The nanobody in this run covers a mostly helical patch on a DUF4936 domain-containing protein from unclassified Betaproteobacteria. The patch takes in a helix near the start of the chain, a helical stretch near its end and the adjoining loops.

The target sequence, which may be one domain of the protein: MNYYVYYKLDPQAVLVARSRINELFEKIQQQFGVQGRWMRRRDDPTTYMEVYEGVKDETAFEAVMATEGPAVAPNRRLERFVSA

The starting nanobody: QVQLVESGGGLVQAGGSLRLSCAASGFTLGILAMAWYRQAPGKEREWVAAIEWRDGDTRYADSVKGRFTISRDNAKNTVYLQMNSLKPEDTAVYYCNVLADKGPYSYKRYWGQGTQVTVSA

All structures and binding effects here come from computation, and none has been measured. Numbering is sequential along each chain and follows no antibody scheme. Mutations are always in the nanobody, and each mutant is compared with its parent, the best design so far.

## Mutant 1: positions 55 and 105

Q: D55 in CDR2 grazes target S19, and Y105 in CDR3 rests on target P70. What do D55->E and Y105->R do?

A: Predicted binding is about the same, so the parent stays. R105 keeps the contact with target P70, adds one with E68 and hydrogen-bonds to the T67 backbone. E55 finds no steady partner, and binder A33 loses its packing against target Q12. New contacts need not bring a net gain.

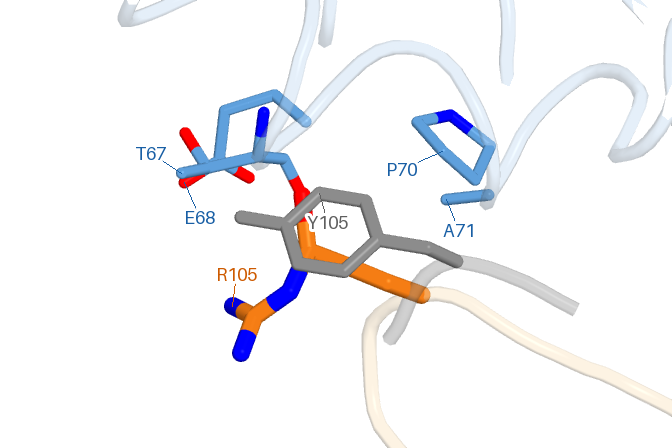
Y105->R near target T67, E68, P70 and A71, with the old binder laid onto the new pose, the old side chain gray, the new one orange and target residues blue. The close-ups each come from a single predicted structure, whose polar contacts are dashed; a bond that most other predictions lack is treated as absent in the text.

## Mutant 2: positions 32 and 55

Q: L32 in CDR1 lightly touches target V16 and R20, as D55 does target S19. What follows from L32->I and D55->S?

A: Predicted binding is far weaker. The nanobody can no longer be placed reliably on the target, so there are no contacts to explain the loss or to show which mutation causes it.

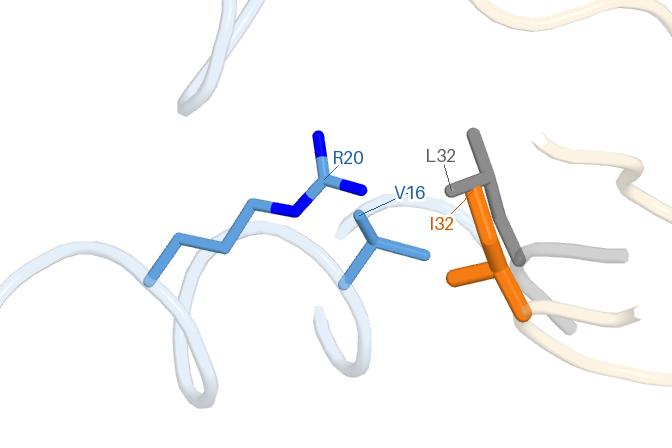
L32->I beside target V16 and R20.

## Mutant 3: positions 32 and 55 again

Q: What if the same light contacts with target V16, R20 and S19 are handed to larger side chains, through L32->Y and D55->R?

A: The modelled interface deteriorates. Y32 lies against target V16 and R20, and R55 against target S19. However, binder R59 leaves target P11 and sits near target R18. Repulsion between these arginines may outweigh the added packing.

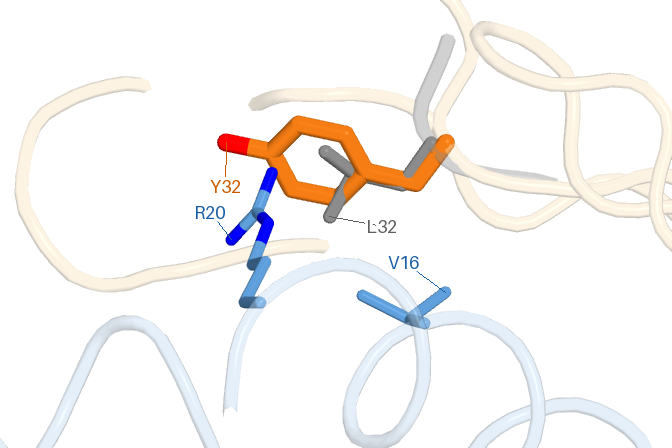
L32->Y beside target V16 and R20.

## Mutant 4: positions 59 and 106

Q: R59 in CDR2 contacts target P11 and L15 and lies close to the like charge of target R40. S106 in CDR3 has no steady partner. How do R59->E and S106->G fare?

A: Predicted binding is stronger, and both mutations are carried forward. E59 still touches target L15 and forms a salt bridge with R18. G106 skims target P70 and P74, while binder L32 settles against target V16 and R20. Turning repulsion into attraction is a plausible explanation, though neither mutation is tested alone.

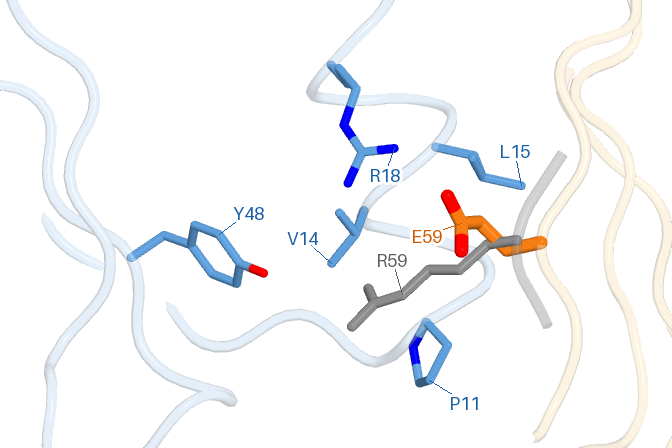
R59->E with target P11, V14, L15, R18 and Y48.

## Mutant 5: position 33

Q: A33 in CDR1 hydrogen-bonds to target Q12 through its backbone. What happens with A33->R?

A: The modelled interface deteriorates sharply, leaving no trustworthy pose. With the backbone so close to the target, there is probably too little room for a long, charged side chain.

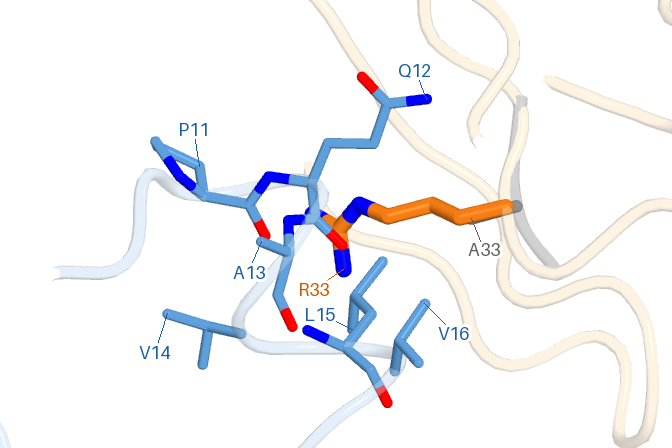
A33->R laid onto the parent's pose, with target P11 through V16.

## Mutant 6: positions 101 and 104

Q: In CDR3, D101 forms a salt bridge with target R20, and P104 just reaches target P70. What comes of D101->T and P104->L?

A: Little changes in predicted binding, and the parent is kept. T101 gives up the salt bridge, while L104 leans on target T67. The loss and gain may cancel, or both may be minor.

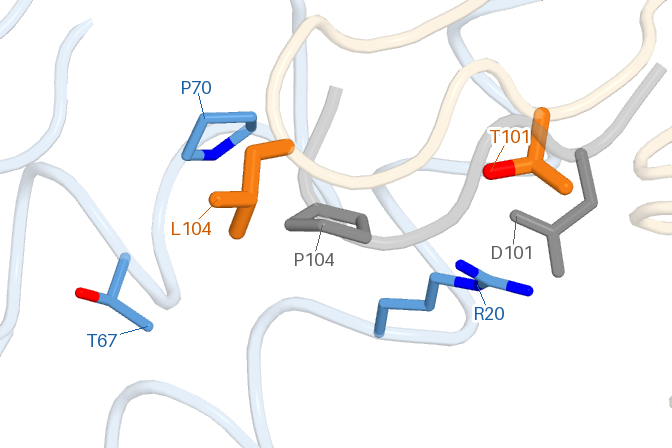
P104->L and D101->T with target R20, T67 and P70.

## Mutant 7: positions 35 and 107

Q: A35 sits against target Q12, and Y107 against target P74. How does the design respond to A35->S and Y107->H?

A: Predicted binding is weaker. Both contacts survive, and S35 even adds a hydrogen bond to target Q12. Elsewhere, target R20 loses touch with binder L32 and lies near the like charge of binder R54. Burying more polar groups may carry a cost, but the two mutations cannot be separated.

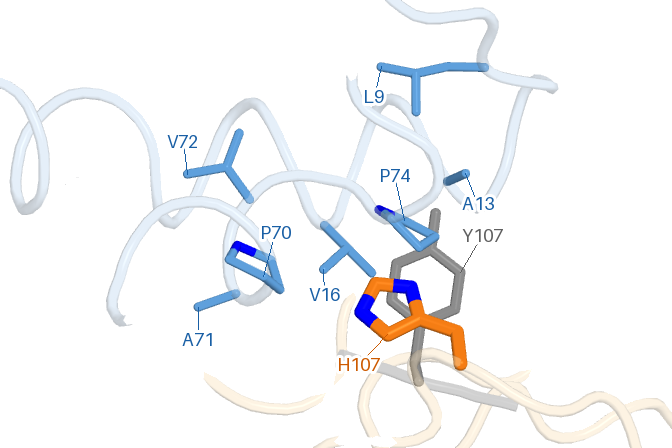
Y107->H among target L9, A13, V16, P70, A71, V72 and P74.

## Mutant 8: positions 50 and 106

Q: A50 in CDR2 also lies against target Q12, while G106 brushes target P70 and P74. What do A50->K and G106->L bring?

A: Predicted binding is much weaker, and no dependable complex emerges. Lysine may crowd the space around target Q12, although replacing a flexible glycine could also disturb CDR3.

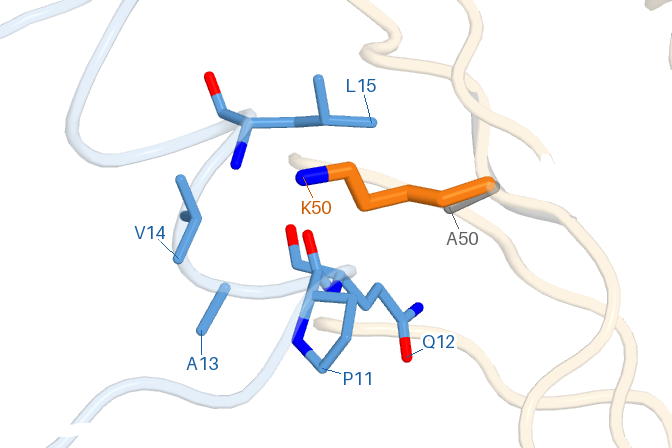
A50->K laid onto the parent's pose, with target P11 through L15.

## Mutant 9: position 52

Q: E52 in CDR2 lies along target L15 and S19. What is the effect of E52->W?

A: The modelled interface deteriorates severely, and the nanobody's placement becomes uncertain. A broad, rigid ring system probably cannot fit against the helix where the slimmer glutamate does.

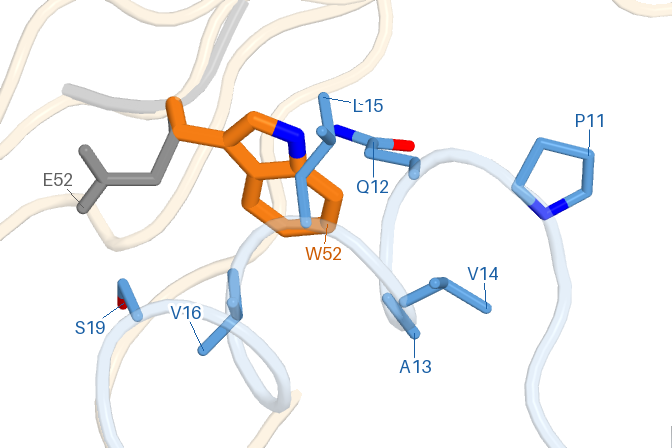
E52->W laid onto the parent's pose, with target P11 through V16 and S19.

## Mutant 10: position 99

Q: L99 in CDR3 contacts target Q12 and A13. What does L99->I do?

A: The modelled interface improves, making this the new parent. I99 keeps those contacts and also reaches target V16. Isoleucine is the same size as leucine but branches nearer the backbone, a shape that seems to suit this nonpolar part of the helix.

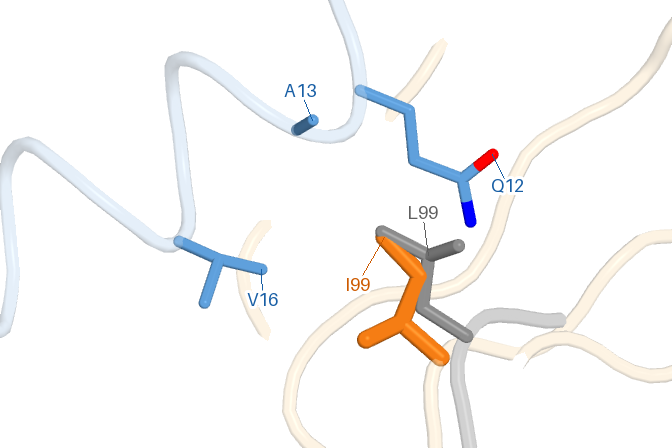
L99->I with target Q12, A13 and V16.

## Mutant 11: positions 57 and 98

Q: D57 makes only glancing contact with target L15, as V98 does with target Q12. Where do D57->E and V98->P lead?

A: To far weaker predicted binding. The new residues touch the target just as faintly. Binder E52 gains a hydrogen bond to target S19, but binder Y37 loses its bond to target Q12, and I99 loses target V16. Proline restricts the backbone and removes an amide hydrogen, so it may distort the base of CDR3.

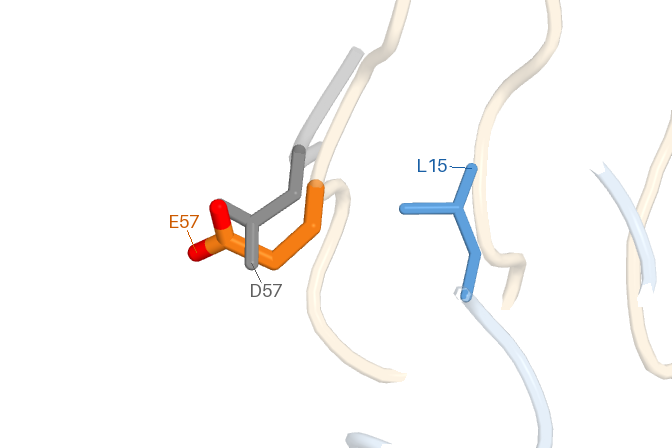
D57->E beside target L15.

## Mutant 12: position 97

Q: N97 in CDR3 hydrogen-bonds to target Q12 through both backbone and side chain. How does N97->S compare?

A: Predicted binding holds about level, and the mutation is not kept. S97 makes both kinds of bond, and binder Y37 gains packing against target Q12. A small hydroxyl can apparently stand in for the amide.

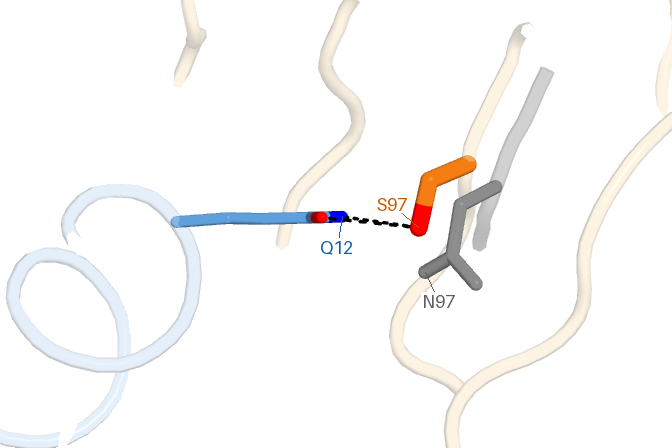
N97->S beside target Q12.

## Mutant 13: positions 32 and 97

Q: L32 now rests on target V16 and R20, and N97 bonds to target Q12. What about L32->K with N97->T?

A: The modelled interface deteriorates. K32 still touches target V16 but puts a positive charge near target R20, which switches its salt bridge from binder D101 to E52. T97 bonds to target Q12, but its backbone bond is gone, as is the bond from binder Y37. I99 also loses target V16. Either repulsion or a poorer fit around Q12 could be responsible.

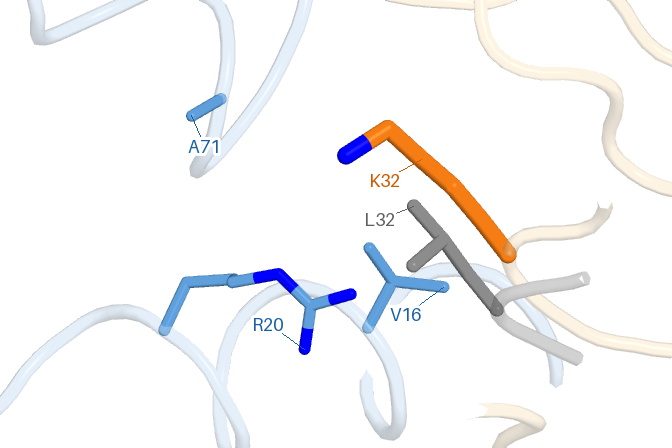
L32->K with target V16, R20 and A71.

## Mutant 14: position 57

Q: D57 grazes target L15. What does D57->E do by itself?

A: Predicted binding is essentially unchanged, and the parent remains. E57 brushes target L15 and R18, and binder E52 gains a hydrogen bond to target S19. Since mutant 11 shares this parent, its large loss points to V98->P.

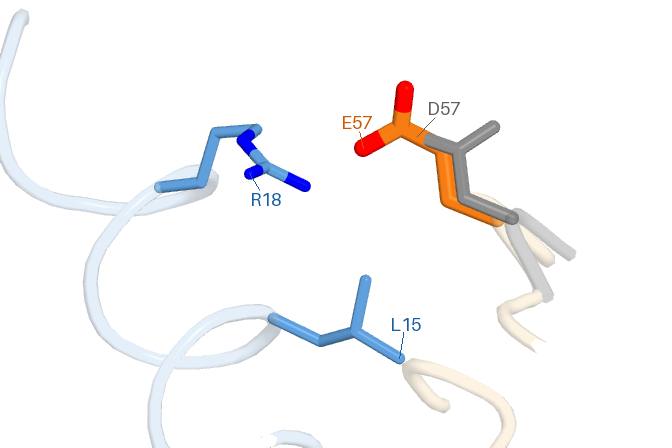
D57->E with target L15 and R18.

## Mutant 15: positions 32 and 101

Q: L32 contacts target V16 and R20, and D101 pairs with that same arginine. What results from L32->V and D101->L?

A: Weaker predicted binding. V32 holds on to target V16 only, L101 cannot form the salt bridge, and binder I99 slips off V16. Mutant 6 loses the bridge without a clear penalty, so altered packing may be part of the cause here.

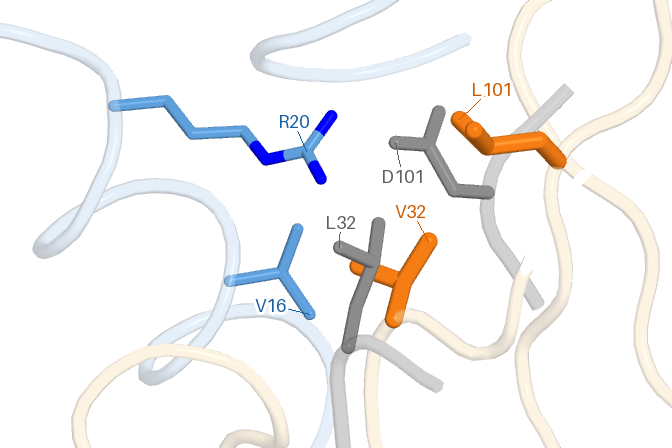
L32->V and D101->L with target V16 and R20.

## Mutant 16: position 109

Q: R109 in CDR3 makes a salt bridge with target D10 and a hydrogen bond with target Q12. What happens after R109->G?

A: Predicted binding stays about where it is, and the parent is retained. G109 has no steady contact, and hydrogen bonds from binder A33, Y37 and N97 are lost too. New packing may compensate, with A33 and Y37 against target Q12 and Y107 against target A13.

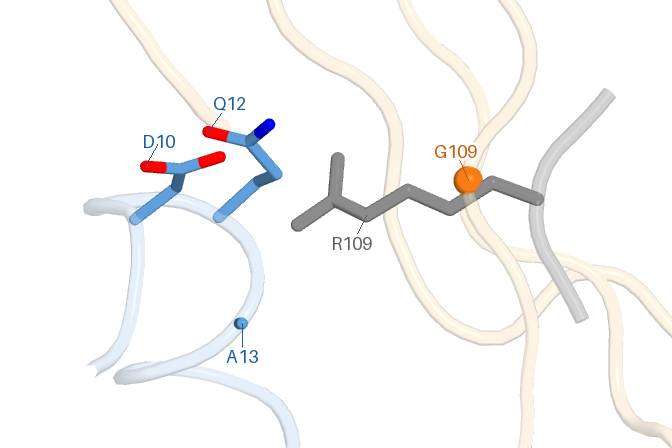
R109->G with target D10, Q12 and A13.

## Mutant 17: position 35

Q: A35 touches target Q12. How does A35->Y fare?

A: Predicted binding is far weaker, with no reliable pose. The likely reason is that the tyrosine ring takes up space the target's glutamine needs.

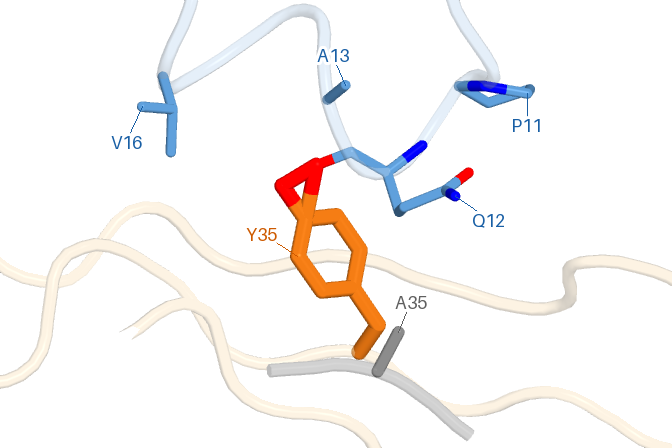
A35->Y with target P11, Q12, A13 and V16.

## Mutant 18: positions 32 and 105

Q: L32 lies against target V16 and R20, while Y105 now only skims target P70. What do L32->G and Y105->R do together?

A: Predicted binding is stronger, and both mutations join the parent. G32 hardly reaches target V16 and R20, and R105 makes only faint contact with target P70, so the contacts do not explain the gain. Glycine might let CDR1 relax, but neither mutation is isolated.

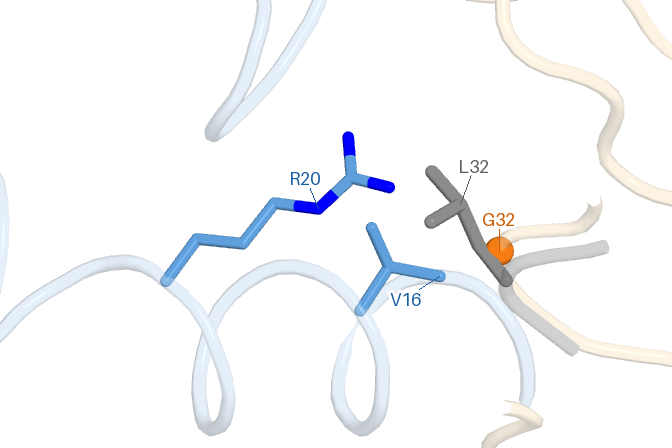
L32->G beside target V16 and R20.

## Mutant 19: position 106

Q: G106 lightly touches target P70 and A71. What does G106->D change?

A: The modelled interface deteriorates. D106 finds no steady partner, and neighbouring Y107 loses contact with target V16. Glycine may allow a loop shape that other residues resist, which would also fit mutants 4 and 8.

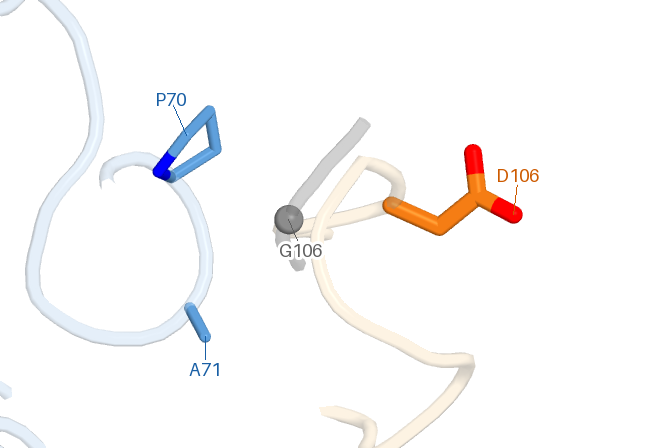
G106->D with target P70 and A71.

## The final design

Mutant 18 is the best overall, with far stronger predicted binding than the start and a confidently modelled interface. It carries L32->G, R59->E, L99->I, Y105->R and S106->G.

Its sequence: QVQLVESGGGLVQAGGSLRLSCAASGFTLGIGAMAWYRQAPGKEREWVAAIEWRDGDTEYADSVKGRFTISRDNAKNTVYLQMNSLKPEDTAVYYCNVIADKGPRGYKRYWGQGTQVTVSA

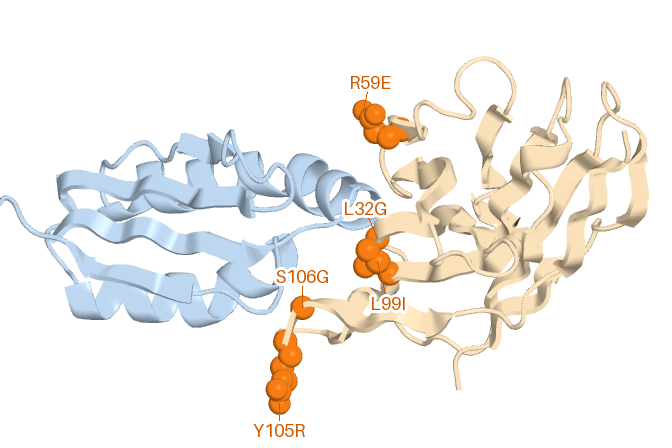
The final complex, with the target pale blue, the binder pale orange and side chains that differ from the start as orange spheres.

## What this target wants

The predictions favor a close fit around target Q12. Binder A33, A35 and A50 line that site, and every mutant with a bulky residue at one of them fares far worse. Binder Y37 and N97 supply hydrogen bonds, with serine tolerated at 97. R109 also bonds there, yet appears dispensable.

Along the same helix, the predictions favor nonpolar packing bordered by acidic side chains. Isoleucine at binder position 99, reaching target V16, is the only gain traced to a single mutation, while binder W47 covers target P11. Binder E59 and D101 pair with target R18 and R20, though the latter bridge seems optional. Binder E52 fits against target L15 and S19, and binder R54 meets target E23. Binder Y107 spans target V16 and P74.

Glycines at binder positions 32 and 106 belong to favored designs, although each arrives with another mutation. The predictions argue against bulk at 33, 35, 50 or 52, proline at 98 and aspartate at 106, and more tentatively against positive charge close to target R18 or R20.